# Nanobody edits against a YbjN domain-containing protein: a mutant-by-mutant walkthrough

The surface in question is one face of the target, built mostly from strands. Its middle is greasy, with Met45, Val47, Tyr58, Ala60 and Leu61. Its edges are acidic, with Asp23 and Asp25 on one side and Asp64, Asp94 and Asp95 on another. The target is a YbjN domain-containing protein from an uncultured Agathobaculum species, and the binder is a nanobody that reaches it with its three variable loops, CDR1 to CDR3.

All structures and binding outcomes here were computed by structure prediction; nothing was measured.

Residues are numbered straight along each chain, not by an antibody scheme.

Target sequence: MQYSDQIANAIMAYLTEQGWVYDADMVHGTIAVEADLSCRLGSAMVVYQVQEEGFLCYTALPVDAAPAVRAQVGEYLHRANFGLPRGNFEFSYDDGSVQYKTGFDCPDGVPTPKQLEDSLAIGLTVVDHYGDGLLNMIGTGETLAQKLITELDRVEA

Starting nanobody: QVQLQESGGGTVQPGGSLKLSCSAAPELTLSTRNTGWFRQAPGQEREFVAGIKWLSGSIYYADSVKGRFTISRDNAMNAVYLQMNSVKAEDTAVYYCAAVLLPKPIKYEDDYDYWGQGTQVTVSS

The two are predicted to dock like this:
């Protein structure tokens, strides 16, 4: 597993400068930070995967779609993806997980200031925009009774 | 350097119970990582047993162990557990604990970054 130390250090320096508390795995070149959202999802985890000449940025969401609703969640996310200028939602039909992924190329060795700013902003902005609709497609937590049914299904899955 | 360490393996009779533990080094925080148990019987591929997604809290089991095994974690102890009840001969295997930070599907061994050395469980009369 190879990744650029220069890129990793630039990301961590940026997060420190901006006042973020992050978790870094320097063996695998991954960096994670928890970020607040304005939508009903509440928060997301932004996870960087550093590469040799760039990095991927995941905005991972704190929800999983149950099997019964994966088709409609997939439809929702596929429609949300159409026309996005950078990045896309990823959805796992195997476990119902949802994340937004962006990629950044740094062929000259380090991210630009704009790339560093965008690495947090793009995914969080898109997730804030579509997050309430996503929760409506999942249908969890609308009532206490429905929430308890969903929790029982999640524990048993 | 050992980052994950399994314990609690041994010999158990069919229908019995056994609890496996997986402890992580302090720098490998399990409460912010997907964690899972896998097992490998002799001559077989390693297979998923149970997992916890850290962000959503969702728990998954292989069909072969549903209703018999329970995965749990203790964030204060930085540990994950597998309670094995009503064990069967086919549960005989080396059990591995695994963890990953990246937001990956829980069931695929190739998506995990850290692995323990394994602990043997033998179900025999």
């Amino acid at each position: 597993m190879q990744y650029s130390d220069q890129i990793a250090n630039a990301i961590m320096a940026y997060l420190t400068e901006q006042g973020w508390v992050y978790d870094a795995d320097m063996v695998h070149g991954t960096i994670a930070v928890e970020a607040d959202l304005s939508c009903r999802l509440g928060s997301a985890m932004v996870v960087y995967q550093v590469q040799e000449e760039g990095f991927l940025c995941y905005t991972a969401l704190p929800v999983d779609a149950a099997p019964a609703v994966r088709a409609q969640v997939g439809e929702y996310l596929h429609r949300a993806n159409f026309g996005l200028p950078r990045g896309n939602f990823e959805f796992s039909y195997d476990d119902g997980s949802v994340q937004y992924k962006t990629g950044f190329d740094c062929p000259d060795g380090v991210p630009t200031p704009k790339q560093l700013e965008d690495s947090l902003a793009i995914g969080l902005t898109v997730v804030d925009h579509y997050g309430d609709g996503l929760l409506n497609m999942i249908g969890t937590g609308e009532t206490l009774a429905q929430k308890l049914i969903t929790e029982l299904d999640r524990v048993e899955a | 350097q050992v980052q994950l360490q399994e314990s609690g393996g041994g010999t158990v009779q069919p229908g019995g119970s056994l609890k496996l533990s997986c402890s992580a080094a302090p720098e490998l925080t399990l409460s912010t990582r997907n964690t899972g148990w896998f097992r490998q019987a002799p001559g077989q591929e390693r297979e998923f047993v149970a997992g916890i997604k850290w962000l959503s809290g969702s728990i998954y089991y292989a069909d072969s162990v549903k209703g018999r095994f329970t995965i749990s974690r203790d964030n204060a102890m930085n540990a994950v557990y597998l309670q094995m009840n009503s064990v069967k001969a086919e549960d005989t295997a080396v059990y591995y604990c695994a963890a990953v930070l990246l937001p990956k599907p829980i069931k695929y061994e190739d998506d995990y970054d850290y692995w323990g050395q394994g602990t043997q469980v033998t179900v025999s009369s």

In the starting model, the binder's Arg33 (CDR1) formed a salt bridge with target Asp23, and its Lys53 (CDR2) did the same with Asp64 and Asp95. Binder Leu55, Leu101, Leu102 and Pro103 covered the greasy middle. Each mutant below was compared with the working design, meaning the best one so far.

## 1. Leu101 to Asp and Tyr114 to Ile

Both edits were in CDR3. Leu101 sat against target Thr30 and Ala32, while Tyr114 hydrogen-bonded to Asp25 and His28 and packed against both.

Leu101 to Asp with Tyr114 to Ile on the binder: predicted binding far down vs. the working design, which stayed as it was. The model gave no trustworthy placement, so there were no new contacts to read. A likely factor is that the pair added a negative charge near an acidic edge and removed a polar group that had been bonding there. The two effects can't be separated.

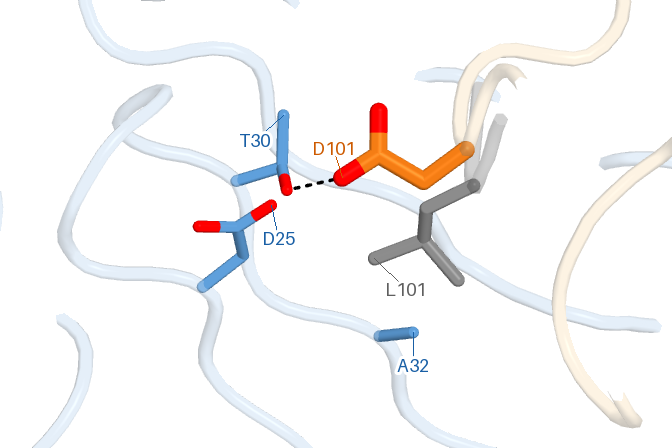
Leu101 to Asp on the binder, near target Asp25, Thr30 and Ala32; the old side chain is gray, the new one orange and the target's residues blue. Here and below, any dashes link polar atoms that lie close in one sampled model; the discussion ignores those that don't recur across predictions.

## 2. Tyr114 to Phe

This edit took only the hydroxyl off Tyr114, the CDR3 residue that bonded to and packed on target Asp25 and His28.

The Tyr114 to Phe variant of the binder was predicted to engage the target far less strongly than the working design did, so Tyr114 stayed. No reliable pose came back. Phe keeps the ring but can't make the side-chain hydrogen bonds, which suggests that the hydroxyl matters here.

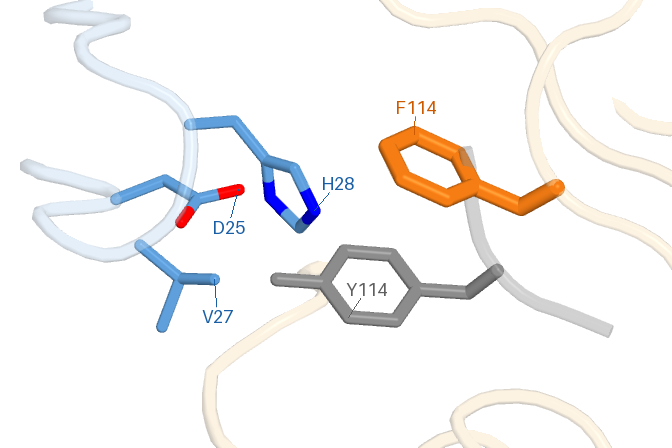
Tyr114 to Phe on the binder, with target Asp25, Val27 and His28.

## 3. Ser58 to Ile and Lys107 to Arg

Ser58 in CDR2 hydrogen-bonded to target Asp64. Lys107 in CDR3 made only slight contact with Asp94.

Checked Ser58 to Ile with Lys107 to Arg in silico; it looks like a large predicted downgrade, and the working design was unchanged. The interface could not be modelled with confidence. Ile can't replace a side-chain hydrogen bond to an acid, which probably hurt, whereas Lys to Arg keeps the positive charge. Still, the edits were only tried together.

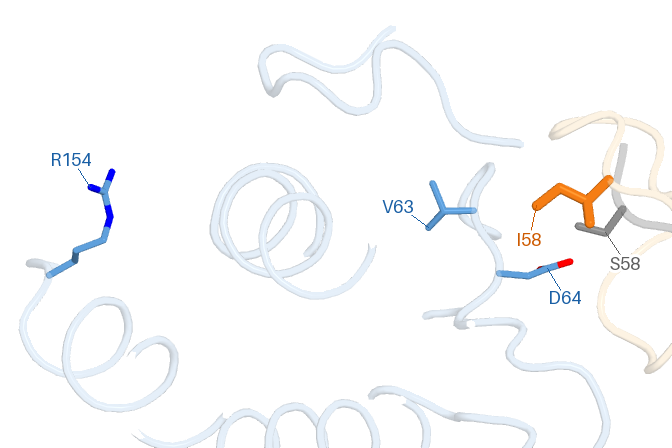
Ser58 to Ile on the binder, with target Val63, Asp64 and Arg154.

## 4. Lys104 to Pro

Lys104, in CDR3, only grazed target Asp95.

Lys104 to Pro on the binder: predicted binding far down vs. the working design, so Lys104 was kept. The prediction settled on no clear pose. So slight a contact doesn't account for so large a drop. Proline is rigid, and it may have disturbed the shape of the loop rather than one particular contact.

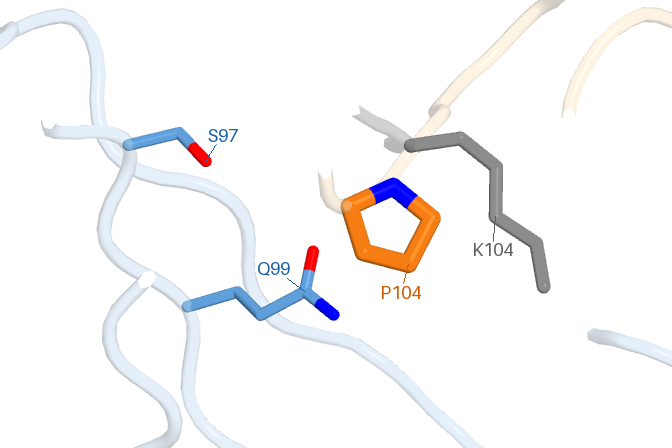
Lys104 to Pro on the binder, with target Ser97 and Gln99.

## 5. Ser56 to Gln and Gly57 to Asp

These neighbours sit in CDR2. Ser56 packed on target Val63 and hydrogen-bonded to Asp64. Gly57 had no lasting contact with the target.

The Ser56 to Gln, Gly57 to Asp variant of the binder was predicted to engage the target far less strongly than the working design did, and neither edit was kept. Again, the model offered no usable placement. The new Asp put a negative charge close to target Asp64, a plausible source of repulsion, though the bulkier Gln may have contributed.

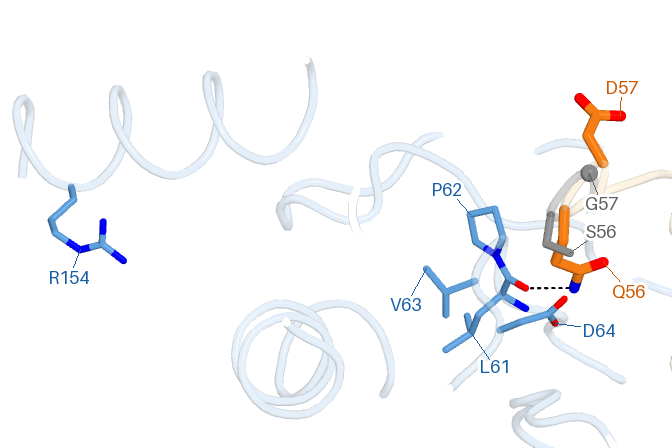
Ser56 to Gln and Gly57 to Asp on the binder, with target Leu61, Pro62, Val63, Asp64 and Arg154.

## 6. Pro103 to Val

Pro103, in CDR3, lay over target Val47, Tyr58, Ala60 and Gln99, and its backbone hydrogen-bonded to Gln99.

Checked Pro103 to Val in silico; it looks like a predicted binder upgrade, and Val103 became part of the working design. Val103 kept the backbone bond and the packing on Val47, Tyr58 and Gln99, but lost Ala60. The binder also shifted: Arg33 now paired with Asp25 as well as Asp23, Thr29 bonded to Asp23, and Leu101 reached Val47. Trp54 let go of Met45. The extra charge pairing may explain the gain better than anything Val103 touched itself.

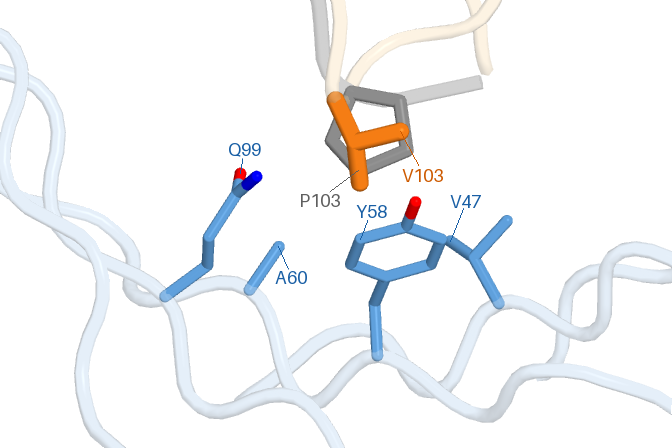
Pro103 to Val on the binder, with target Val47, Tyr58, Ala60 and Gln99.

## 7. Thr29 to Val and Leu101 to Ile

Thr29, in CDR1, hydrogen-bonded to target Asp23. Leu101, in CDR3, packed on Thr30 and Val47.

Thr29 to Val with Leu101 to Ile on the binder: predicted binding up vs. the working design, and both edits were carried forward. Val29 swapped the hydrogen bond for packing on Asp23, Ile101 held the same two neighbours as Leu had, and the binder's Thr32 picked up Ala32. These small changes don't clearly explain the gain, or say which edit earned it.

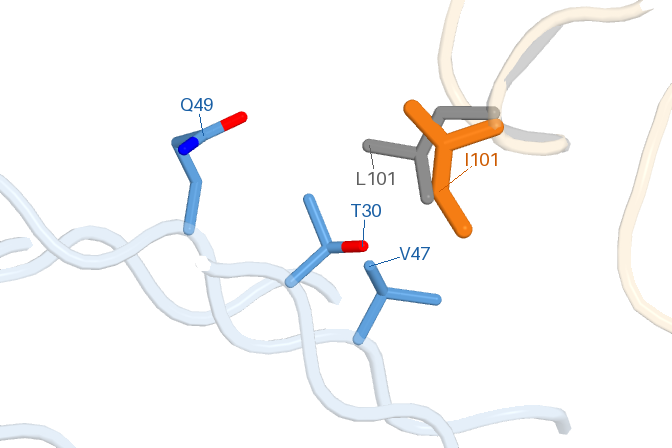
Leu101 to Ile on the binder, with target Thr30, Val47 and Gln49.

## 8. Ile106 to Asp and Asp113 to Ser

Both are CDR3 positions. Ile106 lightly touched target Asp95, and Asp113 packed on His28.

The Ile106 to Asp, Asp113 to Ser variant of the binder was predicted to engage the target far less strongly than the working design did, so both edits were dropped. Ser113 actually gained hydrogen bonds to Asp25 and His28, but Asp106 held nothing steadily. The pose moved, and Arg33 lost its salt bridge with Asp25. An acid placed near Asp95 probably didn't help.

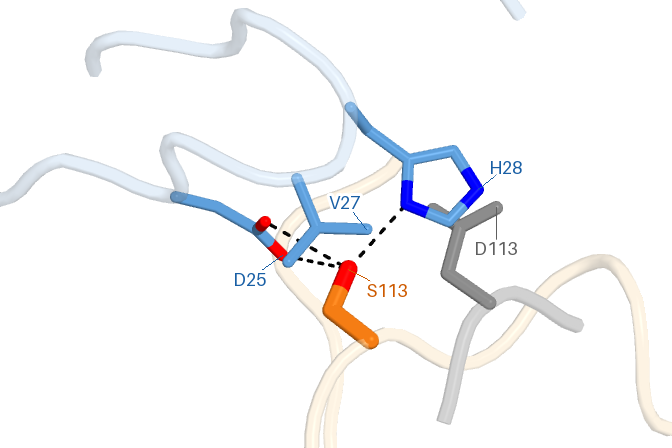
Asp113 to Ser on the binder, with target Asp25, Val27 and His28.

## 9. Leu55 to Asn and Val103 to Pro

Leu55, in CDR2, covered target Met45, Ala60, Leu61 and Pro62. Val103 packed on Val47, Tyr58 and Gln99, so this edit restored the original proline.

Checked Leu55 to Asn with Val103 to Pro in silico; it looks like a predicted binder downgrade, and the working design stood. Asn55 kept only Pro62. Pro103 regained Ala60 but lost Val47. The binder shifted, and Thr32 lost its bond to Asp23. A small polar side chain is likely a poor match for that greasy patch, though the proline may share the blame.

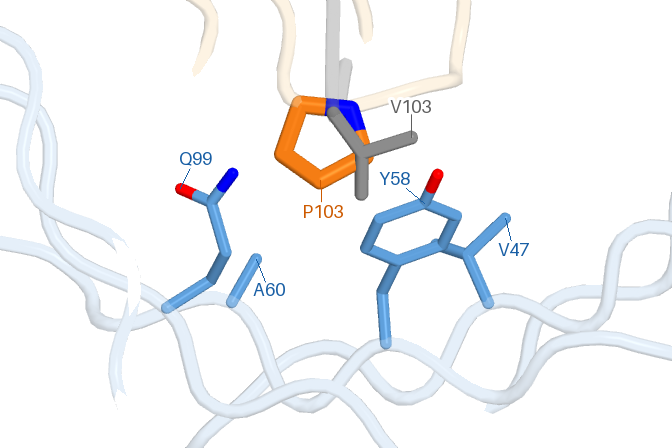
Val103 to Pro on the binder, with target Val47, Tyr58, Ala60 and Gln99.

## 10. Ile101 to Leu

This edit put back the original Leu101 while leaving Val29 in place. Ile101 packed on target Thr30 and Val47.

Ile101 to Leu on the binder: predicted binding down vs. the working design, so Ile101 stayed. Leu101 touched the same two residues, so the contacts don't explain the drop. It does suggest that Ile was the better choice at this position once Val29 was present.

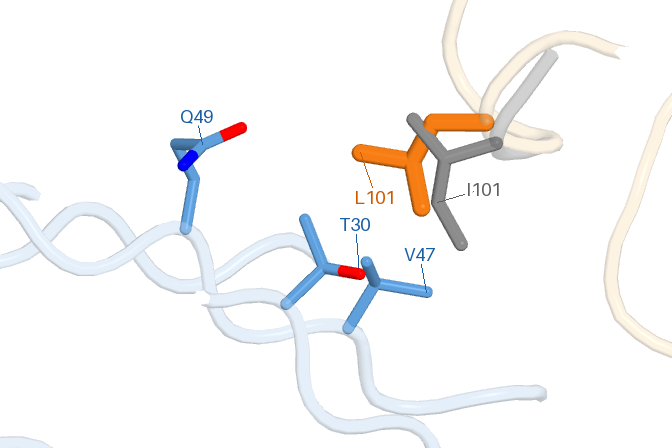
Ile101 to Leu on the binder, with target Thr30, Val47 and Gln49.

## 11. Arg33 to Lys

Arg33, in CDR1, held salt bridges with both target Asp23 and Asp25.

The Arg33 to Lys variant of the binder was predicted to engage the target less strongly than the working design did, and Arg33 was retained. Lys33 paired with Asp23 only. The charge was the same, but the larger, flatter end group of Arg seems better able to serve two acids at once.

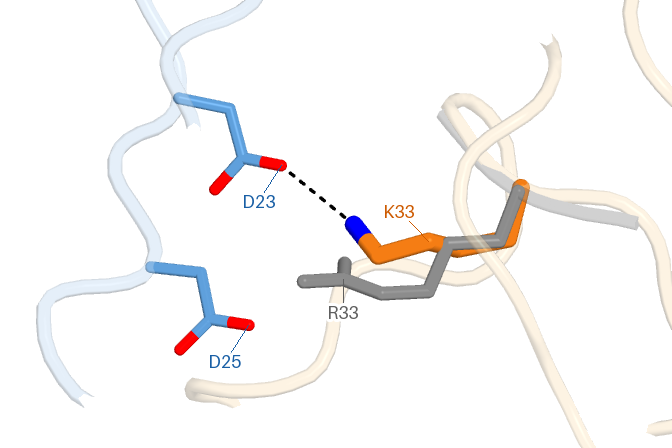
Arg33 to Lys on the binder, with target Asp23 and Asp25.

## 12. Ile101 to Met and Val103 to Leu

Ile101 packed on target Thr30 and Val47. Val103 packed on Val47, Tyr58 and Gln99, with a backbone hydrogen bond to Gln99.

Checked Ile101 to Met with Val103 to Leu in silico; it looks like a large predicted downgrade, and neither edit was taken up. Met101 kept only Thr30. Leu103 lost Gln99 altogether, including the backbone bond, and Lys53 lost its bond to Ser97. The longer side chains were still greasy, so size or shape is the likelier problem.

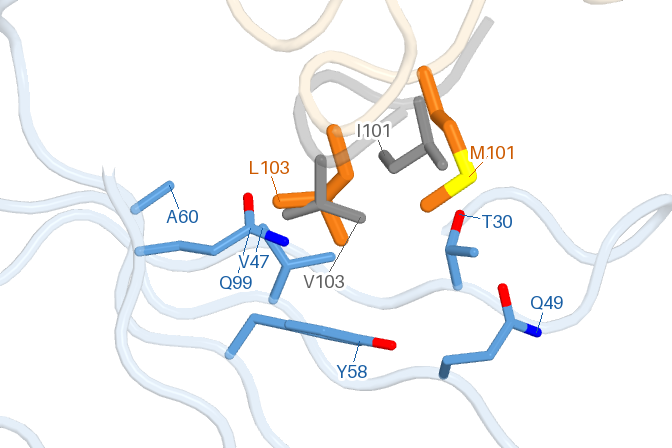
Ile101 to Met and Val103 to Leu on the binder, with target Thr30, Val47, Gln49, Tyr58, Ala60 and Gln99.

## 13. Lys53 to Thr and Ser56 to Val

Lys53, in CDR2, made salt bridges with target Asp64 and Asp95 and a hydrogen bond to Ser97. Ser56 packed on Val63 and bonded to Asp64.

Lys53 to Thr with Ser56 to Val on the binder: predicted binding far down vs. the working design, which did not change. No pose could be trusted. The pair removed a positive charge facing two acids, plus a polar group beside one of them, and either loss could plausibly hurt.

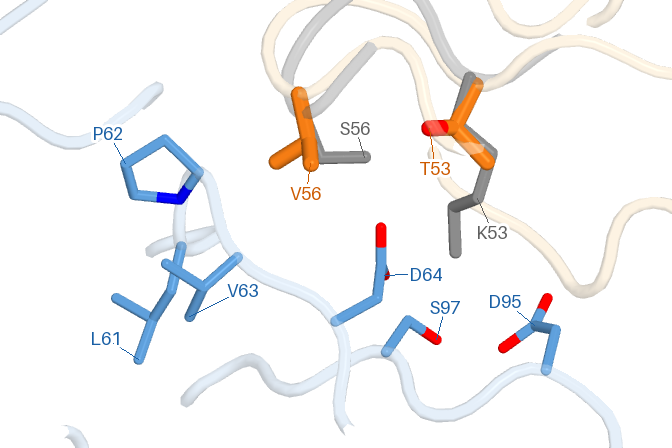
Lys53 to Thr and Ser56 to Val, laid onto the earlier design's pose, with target Leu61, Pro62, Val63, Asp64, Asp95 and Ser97.

## 14. Leu55 to Lys and Ser56 to Lys

Leu55 covered target Met45, Ala60, Leu61 and Pro62. Ser56 packed on Val63 and hydrogen-bonded to Asp64.

The Leu55 to Lys, Ser56 to Lys variant of the binder was predicted to engage the target far less strongly than the working design did, so both edits were discarded. Lys55 formed a salt bridge with Glu34, and Trp54 moved onto Met45, Ala60 and Leu61. Lys56 merely brushed Pro62. One new charge pair apparently didn't make up for the lost greasy cover and the lost bond to Asp64.

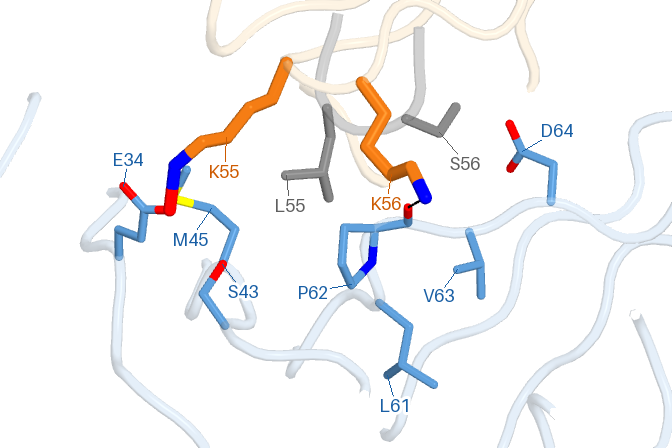
Leu55 to Lys and Ser56 to Lys on the binder, with target Glu34, Ser43, Met45, Leu61, Pro62, Val63 and Asp64.

## 15. Leu55 to Phe and Tyr108 to Phe

Leu55 was again the one covering Met45, Ala60, Leu61 and Pro62. Tyr108, in CDR3, hydrogen-bonded to target Asp94.

Checked Leu55 to Phe with Tyr108 to Phe in silico; it looks like a predicted binder upgrade, and both edits joined the working design. Phe55 spread over Glu34, Ala44, Met45, Leu61 and Pro62, giving up Ala60. Phe108 lost the hydrogen bond but still packed on Asp94. The broader greasy cover from Phe55 is a reasonable explanation, but the pair was never split.

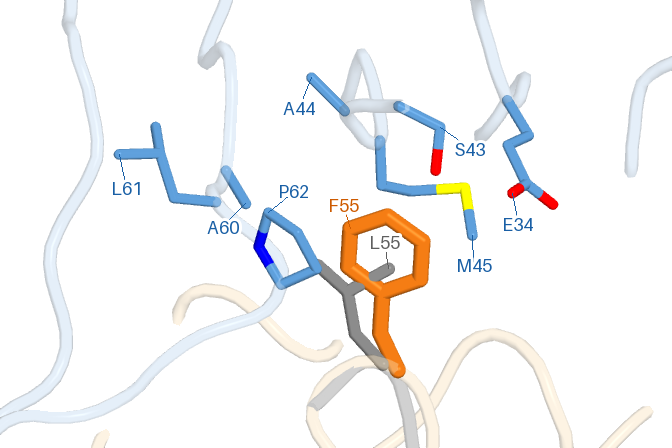
Leu55 to Phe, with the old binder laid onto the new pose, near target Glu34, Ser43, Ala44, Met45, Ala60, Leu61 and Pro62.

## 16. Thr32 to Met and Lys53 to Thr

Thr32, in CDR1, hydrogen-bonded to target Asp23 and packed on Asp23 and Ala32. Lys53 held Asp64, Asp95 and Ser97.

Thr32 to Met with Lys53 to Thr on the binder: predicted binding far down vs. the working design, so neither edit went in. The modelled complex was too uncertain to read. Met can't make Thr's side-chain hydrogen bond, and Thr53 has no charge to offer the acids. Either could have contributed.

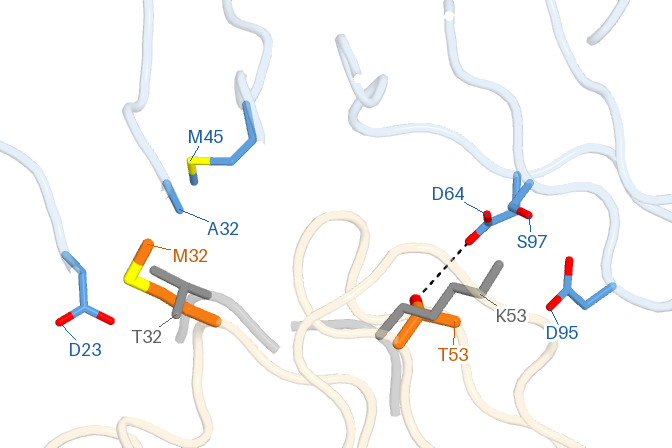
Thr32 to Met and Lys53 to Thr on the binder, with target Asp23, Ala32, Met45, Asp64, Asp95 and Ser97.

## Where it ended up

The best design overall was the one from mutant 15, predicted to bind far better than the start. It carries Thr29 to Val, Leu55 to Phe, Leu101 to Ile, Pro103 to Val and Tyr108 to Phe.

Final nanobody: QVQLQESGGGTVQPGGSLKLSCSAAPELVLSTRNTGWFRQAPGQEREFVAGIKWFSGSIYYADSVKGRFTISRDNAMNAVYLQMNSVKAEDTAVYYCAAVILVKPIKFEDDYDYWGQGTQVTVSS

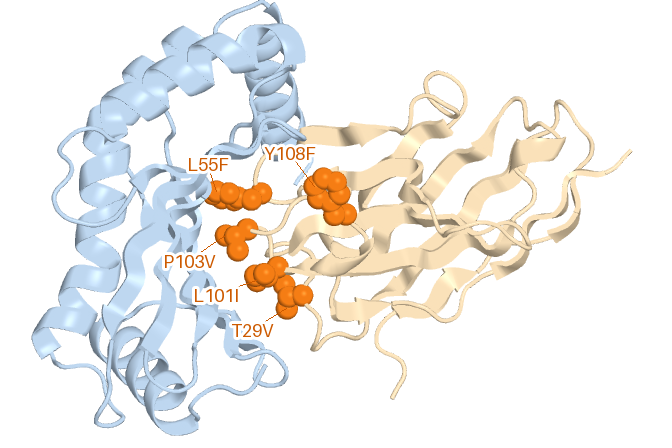
The whole final complex, with the target in pale blue, the binder in pale orange and the side chains that differ from the start as orange spheres.

## What this target wants from a binder

The predictions favor positive charge opposite the acidic edges. Arg33 spans Asp23 and Asp25, and Lys did worse there. Lys53 faces Asp64 and Asp95, and both mutants that replaced it with Thr fell far behind, though each carried a second edit.

They also favor small polar groups beside the acids. Tyr114 needs its hydroxyl, the clearest single-edit lesson here. Ser56 and Ser58 both bond to Asp64, and every replacement tried there lost, always alongside another edit. Not every hydroxyl is essential: Tyr108 to Phe was tolerated within a winning pair.

Over the greasy middle, the predictions favor a snug fit. Val103 beat Pro in a direct swap, and Ile101 beat Leu. Going to Met and Leu at those two positions together did much worse. At position 55, a broad greasy side chain looks best: Phe came in with a gain, while Asn and Lys came in with losses, all in pairs.

Things to avoid are new acids near the target's own, proline at position 104, and trading greasy cover at position 55 for charge.